The target was the archaeal small ribosomal subunit protein uS8: MQFDPLSDAFVRIFNAEQAGHYEVTVSPASKLLGNMLSIMQVSGYVGEYQQVEDGRGGSFRVELIGAINRCGVIKPRHSVRRTDFDKWESRYLPAQDFGLLILTTNQGIMNHHDAKKERVGGRLLAYIF

The starting design was a 63-residue minibinder: SKFDLPPKERRRIRRELIEERLRVLRELAEKYKDRNPPAFALIVAHIRKLMRIYEAEKAAAAQ

Predicted structure:
Amino acid sequence: MQFDPLSDAFVRIFNAEQAGHYEVTVSPASKLLGNMLSIMQVSGYVGEYQQVEDGRGGSFRVELIGAINRCGVIKPRHSVRRTDFDKWESRYLPAQDFGLLILTTNQGIMNHHDAKKERVGGRLLAYIF
Amino acid sequence: SKFDLPPKERRRIRRELIEERLRVLRELAEKYKDRNPPAFALIVAHIRKLMRIYEAEKAAAAQ
């Protein structure tokens, strides 16, 4: 039996988007998940999100606008060199400029466009398009 | 937070977010129209979905 809170959160977001819901609540409200939601918001995939207290590890309330075609976590978290982004884009995204890879780097969580600009590699976390 | 705004204001902000997403998708559609037919088809299908959502939001705001 497998437990992965990040994977569960992304599945819940995708299922809620597919169902046409206006919002979804995901938990626990980790710093990692919050940083990923910020990237998704800035890129226009979700609306506002807000941390709410639930008596446990907290939750994020996330506004959905219908902008997500597909999203998911990437397993395993592949190492990506700063020169390798093209192959991972073609593996997970329909086209180079259509969608985002989200990765962790030594400079923080960022999308693959920003990682290219900063010339850093890292480990893949998720895709969204 | 924007979750605390009146419903009319929240629907307006949501429509604005959809409008911005449509601008992005239309640019992508033009880019891939003759260069990546599978990506183009996905983009067009998504534009159609977003237009339906947008029109529903607009109709709800007019009530």

The binder laid a short N-terminal loop and two helices across an extended site. Its loop rested on the target strands bearing Glu48, Gln50, Arg61 and Glu63. Its helices crossed the target loop around Ile65, Gly66 and Ala67, then reached another loop running from Pro94 to Phe98. All structures and binding effects described here were computed rather than measured, so they remain predictions, however plausible. Each mutant was built on and compared with the best design so far, called the template, and every replacement was in the binder.

The first mutant combined L28E and L50F. Leu28, in the first helix, lay against target Asp97 and Phe98, while Leu50, in the second, covered target Gly66. The mutant scored far below the starting design and could not be placed reliably on the target. Glutamate may have been repelled by Asp97, or phenylalanine may have been too bulky so near the target backbone.

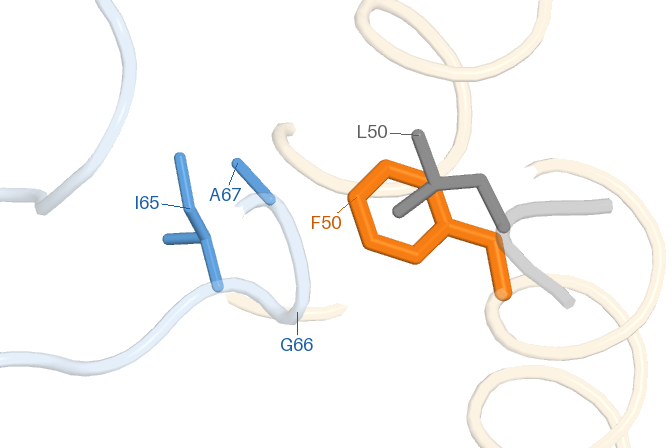
L50F beside target Ile65, Gly66 and Ala67, with the old side chain gray, the new one orange and target residues blue. Dashes in these pictures mark polar contacts in a single prediction; the description keeps to bonds found in a majority of the models.

R10K and L42A came next. Arg10 formed a salt bridge with target Glu63, and Leu42 nestled against target Pro94 and Phe98. The pair was predicted to weaken binding greatly, leaving no dependable model of the complex. Lysine kept the charge with less reach, whereas alanine removed most of a hydrophobic side chain, plausibly the greater loss.

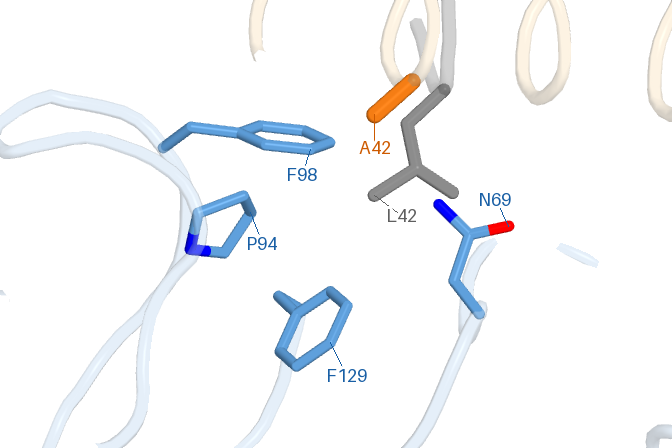
L42A with target Asn69, Pro94, Phe98 and Phe129.

R14G was paired with I43Y. Arg14 touched target Tyr22 and Ile65 and hydrogen-bonded to the Leu64 backbone, while Ile43 met target Phe98. This was a much poorer predicted binder, with an uncertain position on the target. Glycine both removes a side chain and tends to destabilize a helix, and tyrosine may have crowded Phe98.

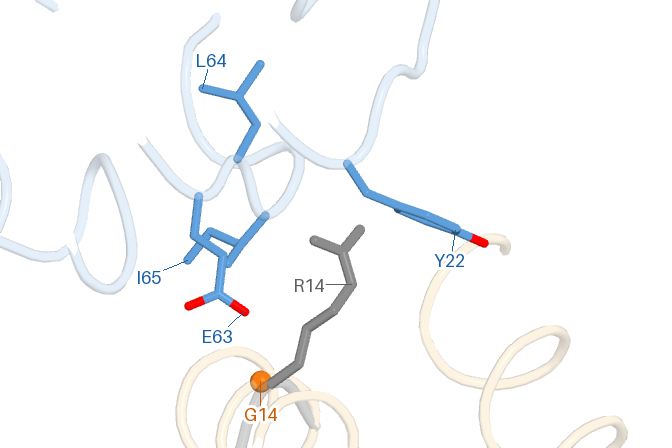
R14G overlaid on the template's pose, near target Tyr22, Leu64 and Ile65.

Another mutant carried E27G and H46K. Glu27 had no lasting contact with the target. His46, in the second helix, hydrogen-bonded to the backbone of target Gly66 and lay along Ala67, Ile68 and Asn69. The mutant scored above the starting design and became the template. Gly27 also made no steady contact, but Lys46 bonded to the backbones of both Gly66 and Ile68 while still touching Ala67 and Asn69. A flexible amine suits exposed carbonyl oxygens, which may explain the gain, although neither replacement was tested alone.

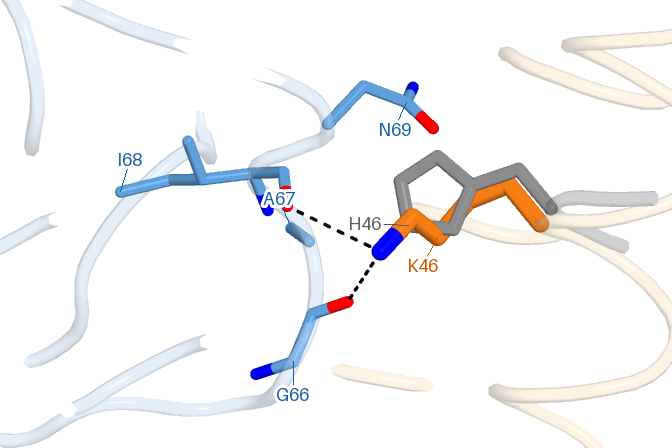
H46K along target Gly66, Ala67, Ile68 and Asn69.

On this template, K2R and E57M replaced Lys2, which formed a salt bridge with target Glu48, and Glu57, which grazed target Tyr22. They were predicted to be highly damaging. Arg2 hardly reached Glu48, Met57 found no steady partner, and binder Ser1 lost its hydrogen bond to target Gln50. Conserving the charge was apparently not enough to keep the N-terminal loop seated.

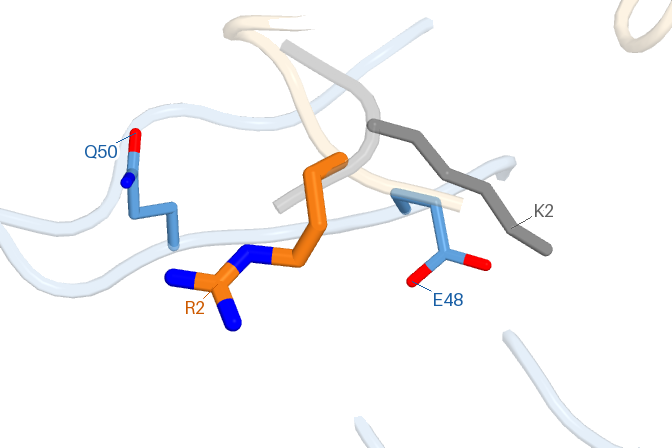
K2R near target Glu48 and Gln50.

L17E and R21M changed successive turns of the first helix. Leu17 rested on target Ile65. Arg21 hydrogen-bonded to target Tyr45 and the Ser43 backbone, and lay against Tyr45 and Ala67. The mutant scored far below the template, and no trustworthy complex emerged. Glutamate probably suited the nonpolar Ile65 poorly, and methionine could not supply arginine's hydrogen bonds.

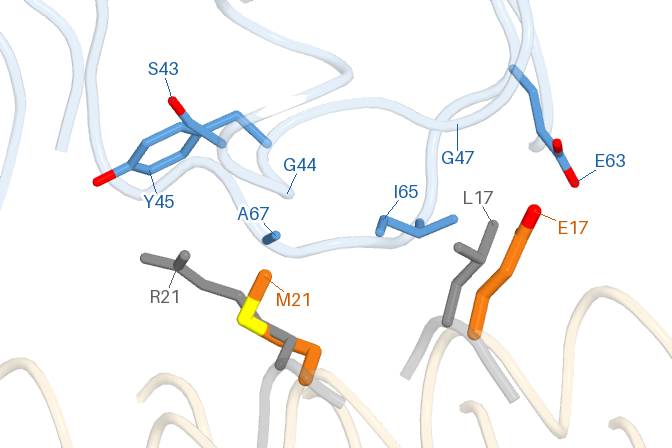
R21M and L17E with target Ser43, Tyr45, Ile65 and Ala67.

R21M was then combined with L50Q, altering the arginine that bonded to target Ser43 and Tyr45 and the leucine over target Gly66. Predicted binding weakened sharply, and the binder's placement was unresolved. Loss of the arginine was a suspect shared with the preceding mutant, though a polar glutamine in place of leucine may also have contributed.

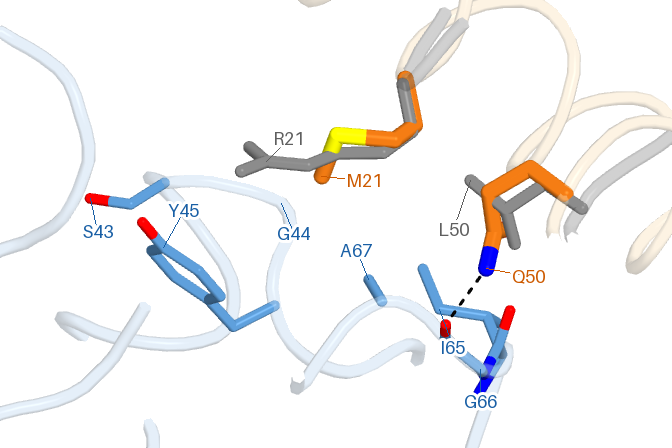
R21M and L50Q near target Ser43, Tyr45, Gly66 and Ala67.

K31H and N36A lay near the turn between the helices. Lys31 formed a salt bridge with target Asp97, and Asn36 hydrogen-bonded to the backbone of target Pro94. The result was a far poorer predicted binder whose contacts could not be assigned. Histidine is shorter than lysine and mostly neutral, and alanine's side chain cannot hydrogen-bond, so both polar links were probably lost.

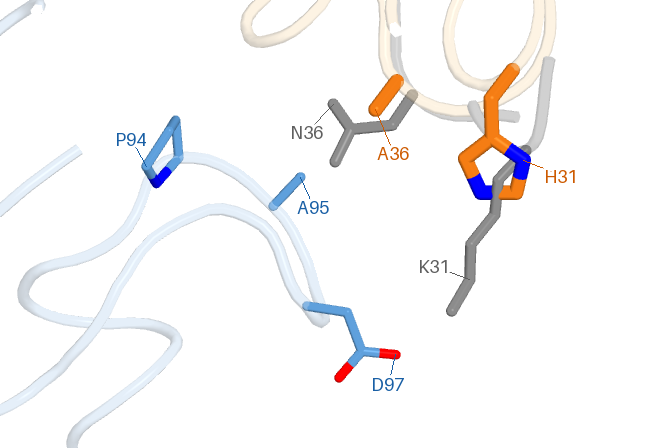
N36A and K31H beside target Pro94, Ala95 and Asp97.

R14Y came with N36T. In this template, Arg14 touched target Tyr22 and Ile65 and paired with Glu63, while Asn36 still bonded to the backbone of target Pro94. The combination was predicted to be severely damaging and gave no reliable arrangement. Tyrosine lacked the charge to pair with Glu63, and threonine may have been too short to reach Pro94.

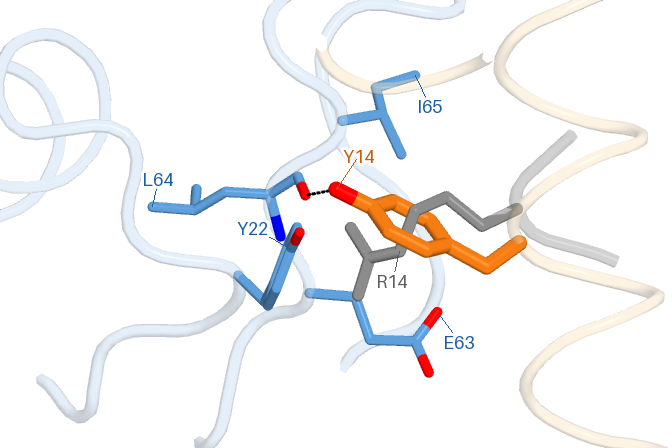
R14Y with target Tyr22, Glu63, Leu64 and Ile65.

R21E reversed the charge of the arginine bonded to target Ser43 and Tyr45, while K31R replaced the lysine paired with target Asp97. This mutant scored far below the template. Arg31 kept the salt bridge, but Glu21 only brushed target Ser43 and Gly44. Binder Lys46 also traded its backbone bonds to target Gly66 and Ile68 for one to Ala67. A carboxylate cannot donate a hydrogen bond to a carbonyl, making position 21 the likelier source of the disturbance.

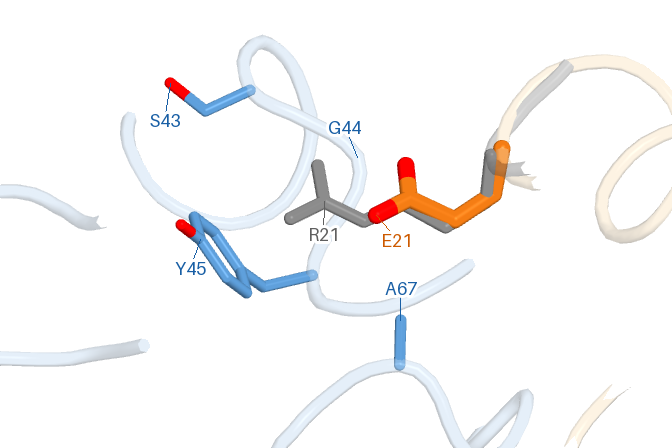
R21E near target Ser43, Gly44, Tyr45 and Ala67.

R21T and E57R shortened the side chain reaching target Ser43 and Tyr45 and reversed the charge that skimmed target Tyr22. They were predicted to weaken binding substantially, and the model settled on no clear placement. Threonine can hydrogen-bond, but probably could not span the distance that arginine had. The part played by Arg57 was unclear.

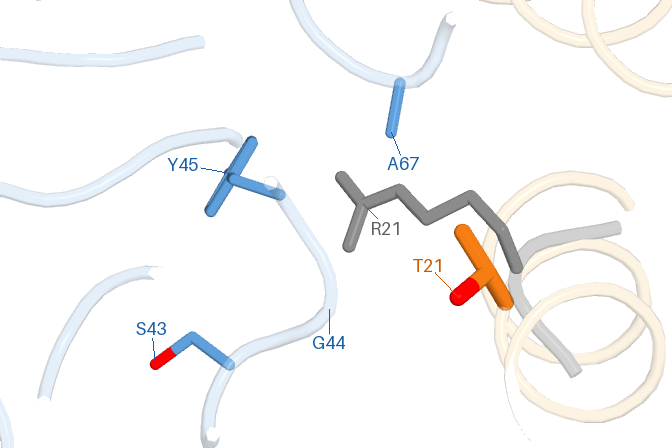
R21T beside target Ser43, Gly44, Tyr45 and Ala67.

R21Y and Y32R exchanged residue types along the first helix. Arg21 engaged target Ser43, Tyr45 and Ala67, while Tyr32 touched target Ala95 and bonded to the Asp97 backbone. The mutant was a much poorer predicted binder. Tyr21 lay on target Gly44 and Ala67 without hydrogen bonds, and Arg32 kept the backbone bond but left Ala95. Binder Phe3 moved off target Glu48 and Tyr49, suggesting a shifted interface. New salt bridges, from binder Asp4 to target Arg61 and binder Arg10 to target Glu23, evidently did not compensate.

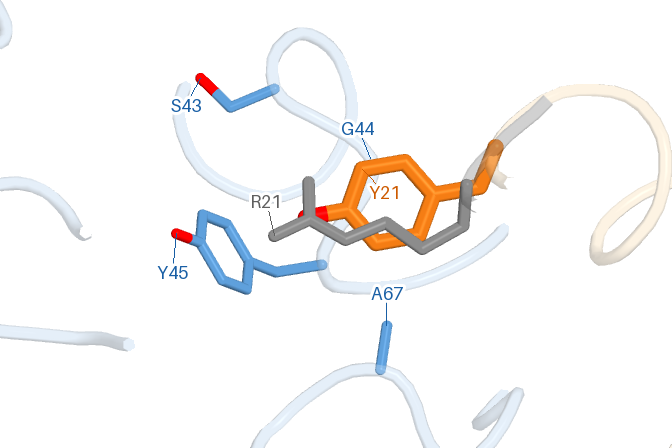
R21Y with target Ser43, Gly44, Tyr45 and Ala67.

K31R and L42W enlarged the lysine paired with target Asp97 and the leucine against target Pro94 and Phe98. The mutant scored far below the template, with no well-defined complex. Since arginine at position 31 had earlier preserved the salt bridge, crowding by tryptophan seemed the likelier cause, though K31R was never shown to be harmless.

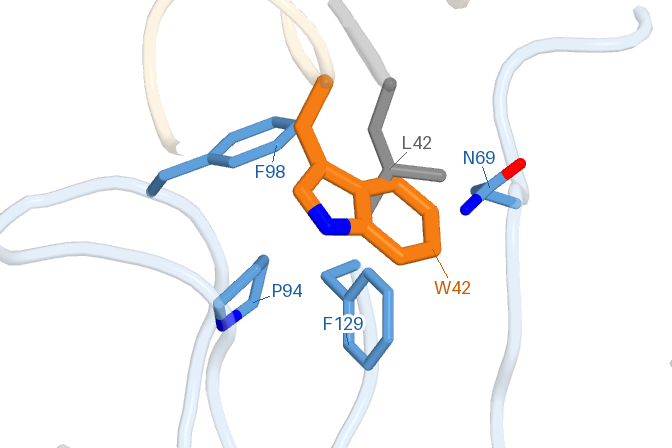
L42W among target Asn69, Pro94, Phe98 and Phe129.

A39K and E57D altered opposite ends of the second helix, where Ala39 sat against target Pro94 and Glu57 lightly touched target Tyr22. The pair was predicted to be very damaging, and the new contacts could not be determined. A long, charged lysine may not have fitted where a methyl group had met the proline ring.

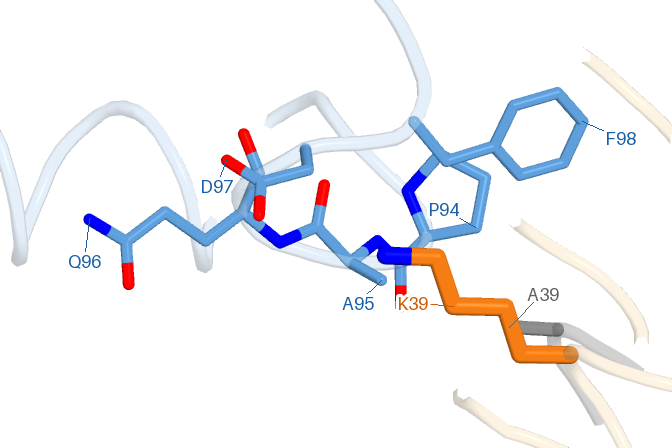
A39K overlaid on the template's pose, beside target Pro94 through Phe98.

R21Y returned alongside I53K. Arg21 bonded to target Ser43 and Tyr45, whereas Ile53 made only glancing contact with target Ile65 and Gly66. Predicted binding was far weaker, and the binder's orientation was uncertain. Tyrosine presumably again failed to reproduce arginine's hydrogen bonds, and a charge near Ile65 may have added to the cost.

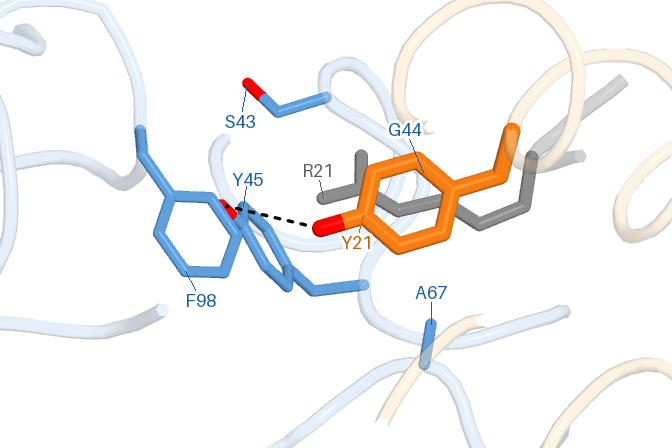
R21Y near target Ser43, Tyr45, Ala67 and Phe98.

K2V and L42I replaced the lysine paired with target Glu48 and the leucine resting on target Pro94 and Phe98. Together they were predicted to be advantageous, and both entered the template. Val2 still touched Glu48, without the salt bridge, and Ile42 retained leucine's partners. Elsewhere, binder Arg10 gained a salt bridge to target Glu23, and binder Glu57 a hydrogen bond to target Tyr22. Unlike alanine or tryptophan, isoleucine preserved leucine's size, perhaps allowing a small, favorable adjustment. The credit could not be assigned to either replacement alone.

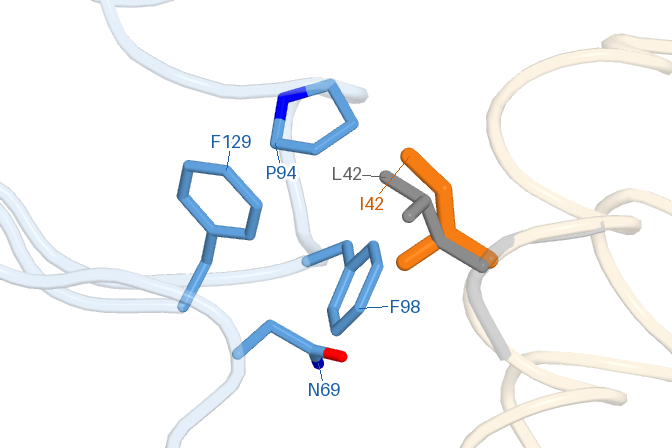
L42I with target Asn69, Pro94, Phe98 and Phe129.

S1G and F3N were made in the new template's N-terminal loop. Ser1 hydrogen-bonded to target Gln50, and Phe3 spread across target Glu48 to Gln50 and Arg61 to Glu63. The mutant scored far below the template and lacked a credible bound position. Asparagine probably could not cover the strands as the aromatic ring had, while glycine removed a hydroxyl and may have loosened the loop.

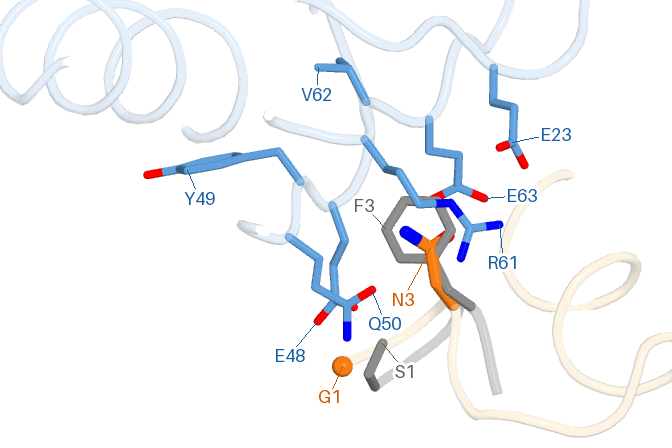
F3N and S1G overlaid on the template's pose, near target Glu48, Gln50, Arg61 and Glu63.

V2H and L17N put polar side chains where Val2 met target Glu48 and Leu17 met target Ile65. This was a far poorer predicted binder. His2 hydrogen-bonded to target Glu63 and, through its own backbone, to Glu48, and Asn17 still touched Ile65. However, binder Arg14 left Ile65, binder Arg21 lost its bond to target Ser43, and binder Ser1 switched from target Gln50 to Glu48. The new bonds at the edge seemingly could not offset a looser center.

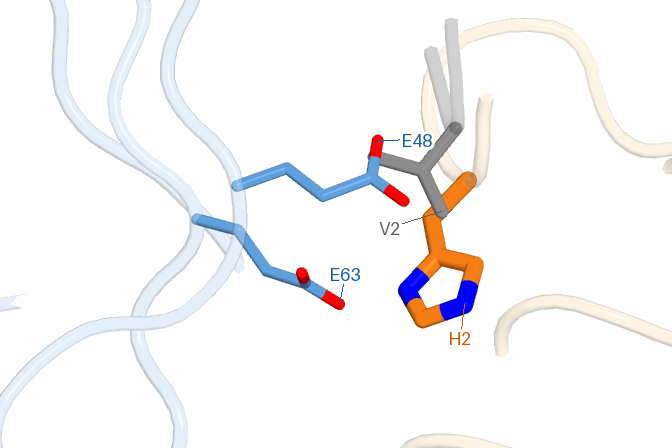
V2H beside target Glu48 and Glu63.

The best design overall carried K2V, E27G, L42I and H46K, and scored above the start with a confidently modelled interface: SVFDLPPKERRRIRRELIEERLRVLRGLAEKYKDRNPPAFAIIVAKIRKLMRIYEAEKAAAAQ

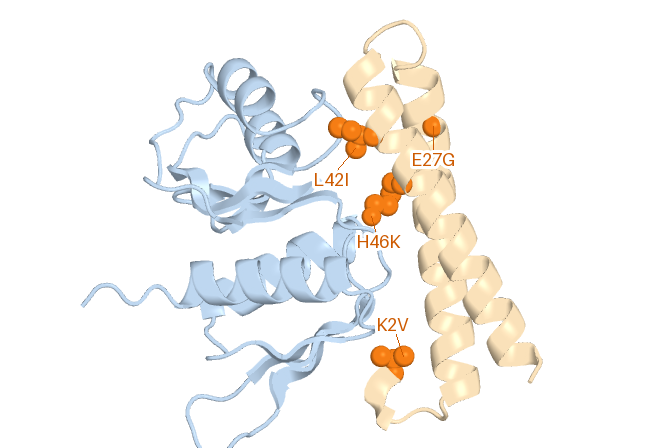
The final complex, with the target pale blue, the binder pale orange and side chains that differ from the start as orange spheres.

Because replacements always came in pairs, the lessons for single positions were inferences. At the center of the site, the predictions favored long, positively charged hydrogen-bond donors that reached the target backbone: binder Arg21 for Ser43, with a further bond to Tyr45, and binder Lys46 for Gly66 and Ile68. Every mutant lacking Arg21 scored far lower. They also favored keeping binder Arg14 and Leu17 around target Ile65, and binder Leu50 over target Gly66.

Around target Pro94 and Phe98, the preferred binder residues were medium-sized and aliphatic at positions 28, 42 and 43, with a small alanine at 39. Binder Lys31, Tyr32 and Asn36 supplied polar links to the same loop. On the target strands, the predictions favored an aromatic ring at binder position 3, while position 2 could do without its salt bridge. They argued against putting polar groups on the hydrophobic contacts, greatly changing the size of closely fitted side chains, and giving up central hydrogen bonds for new ones at the rim.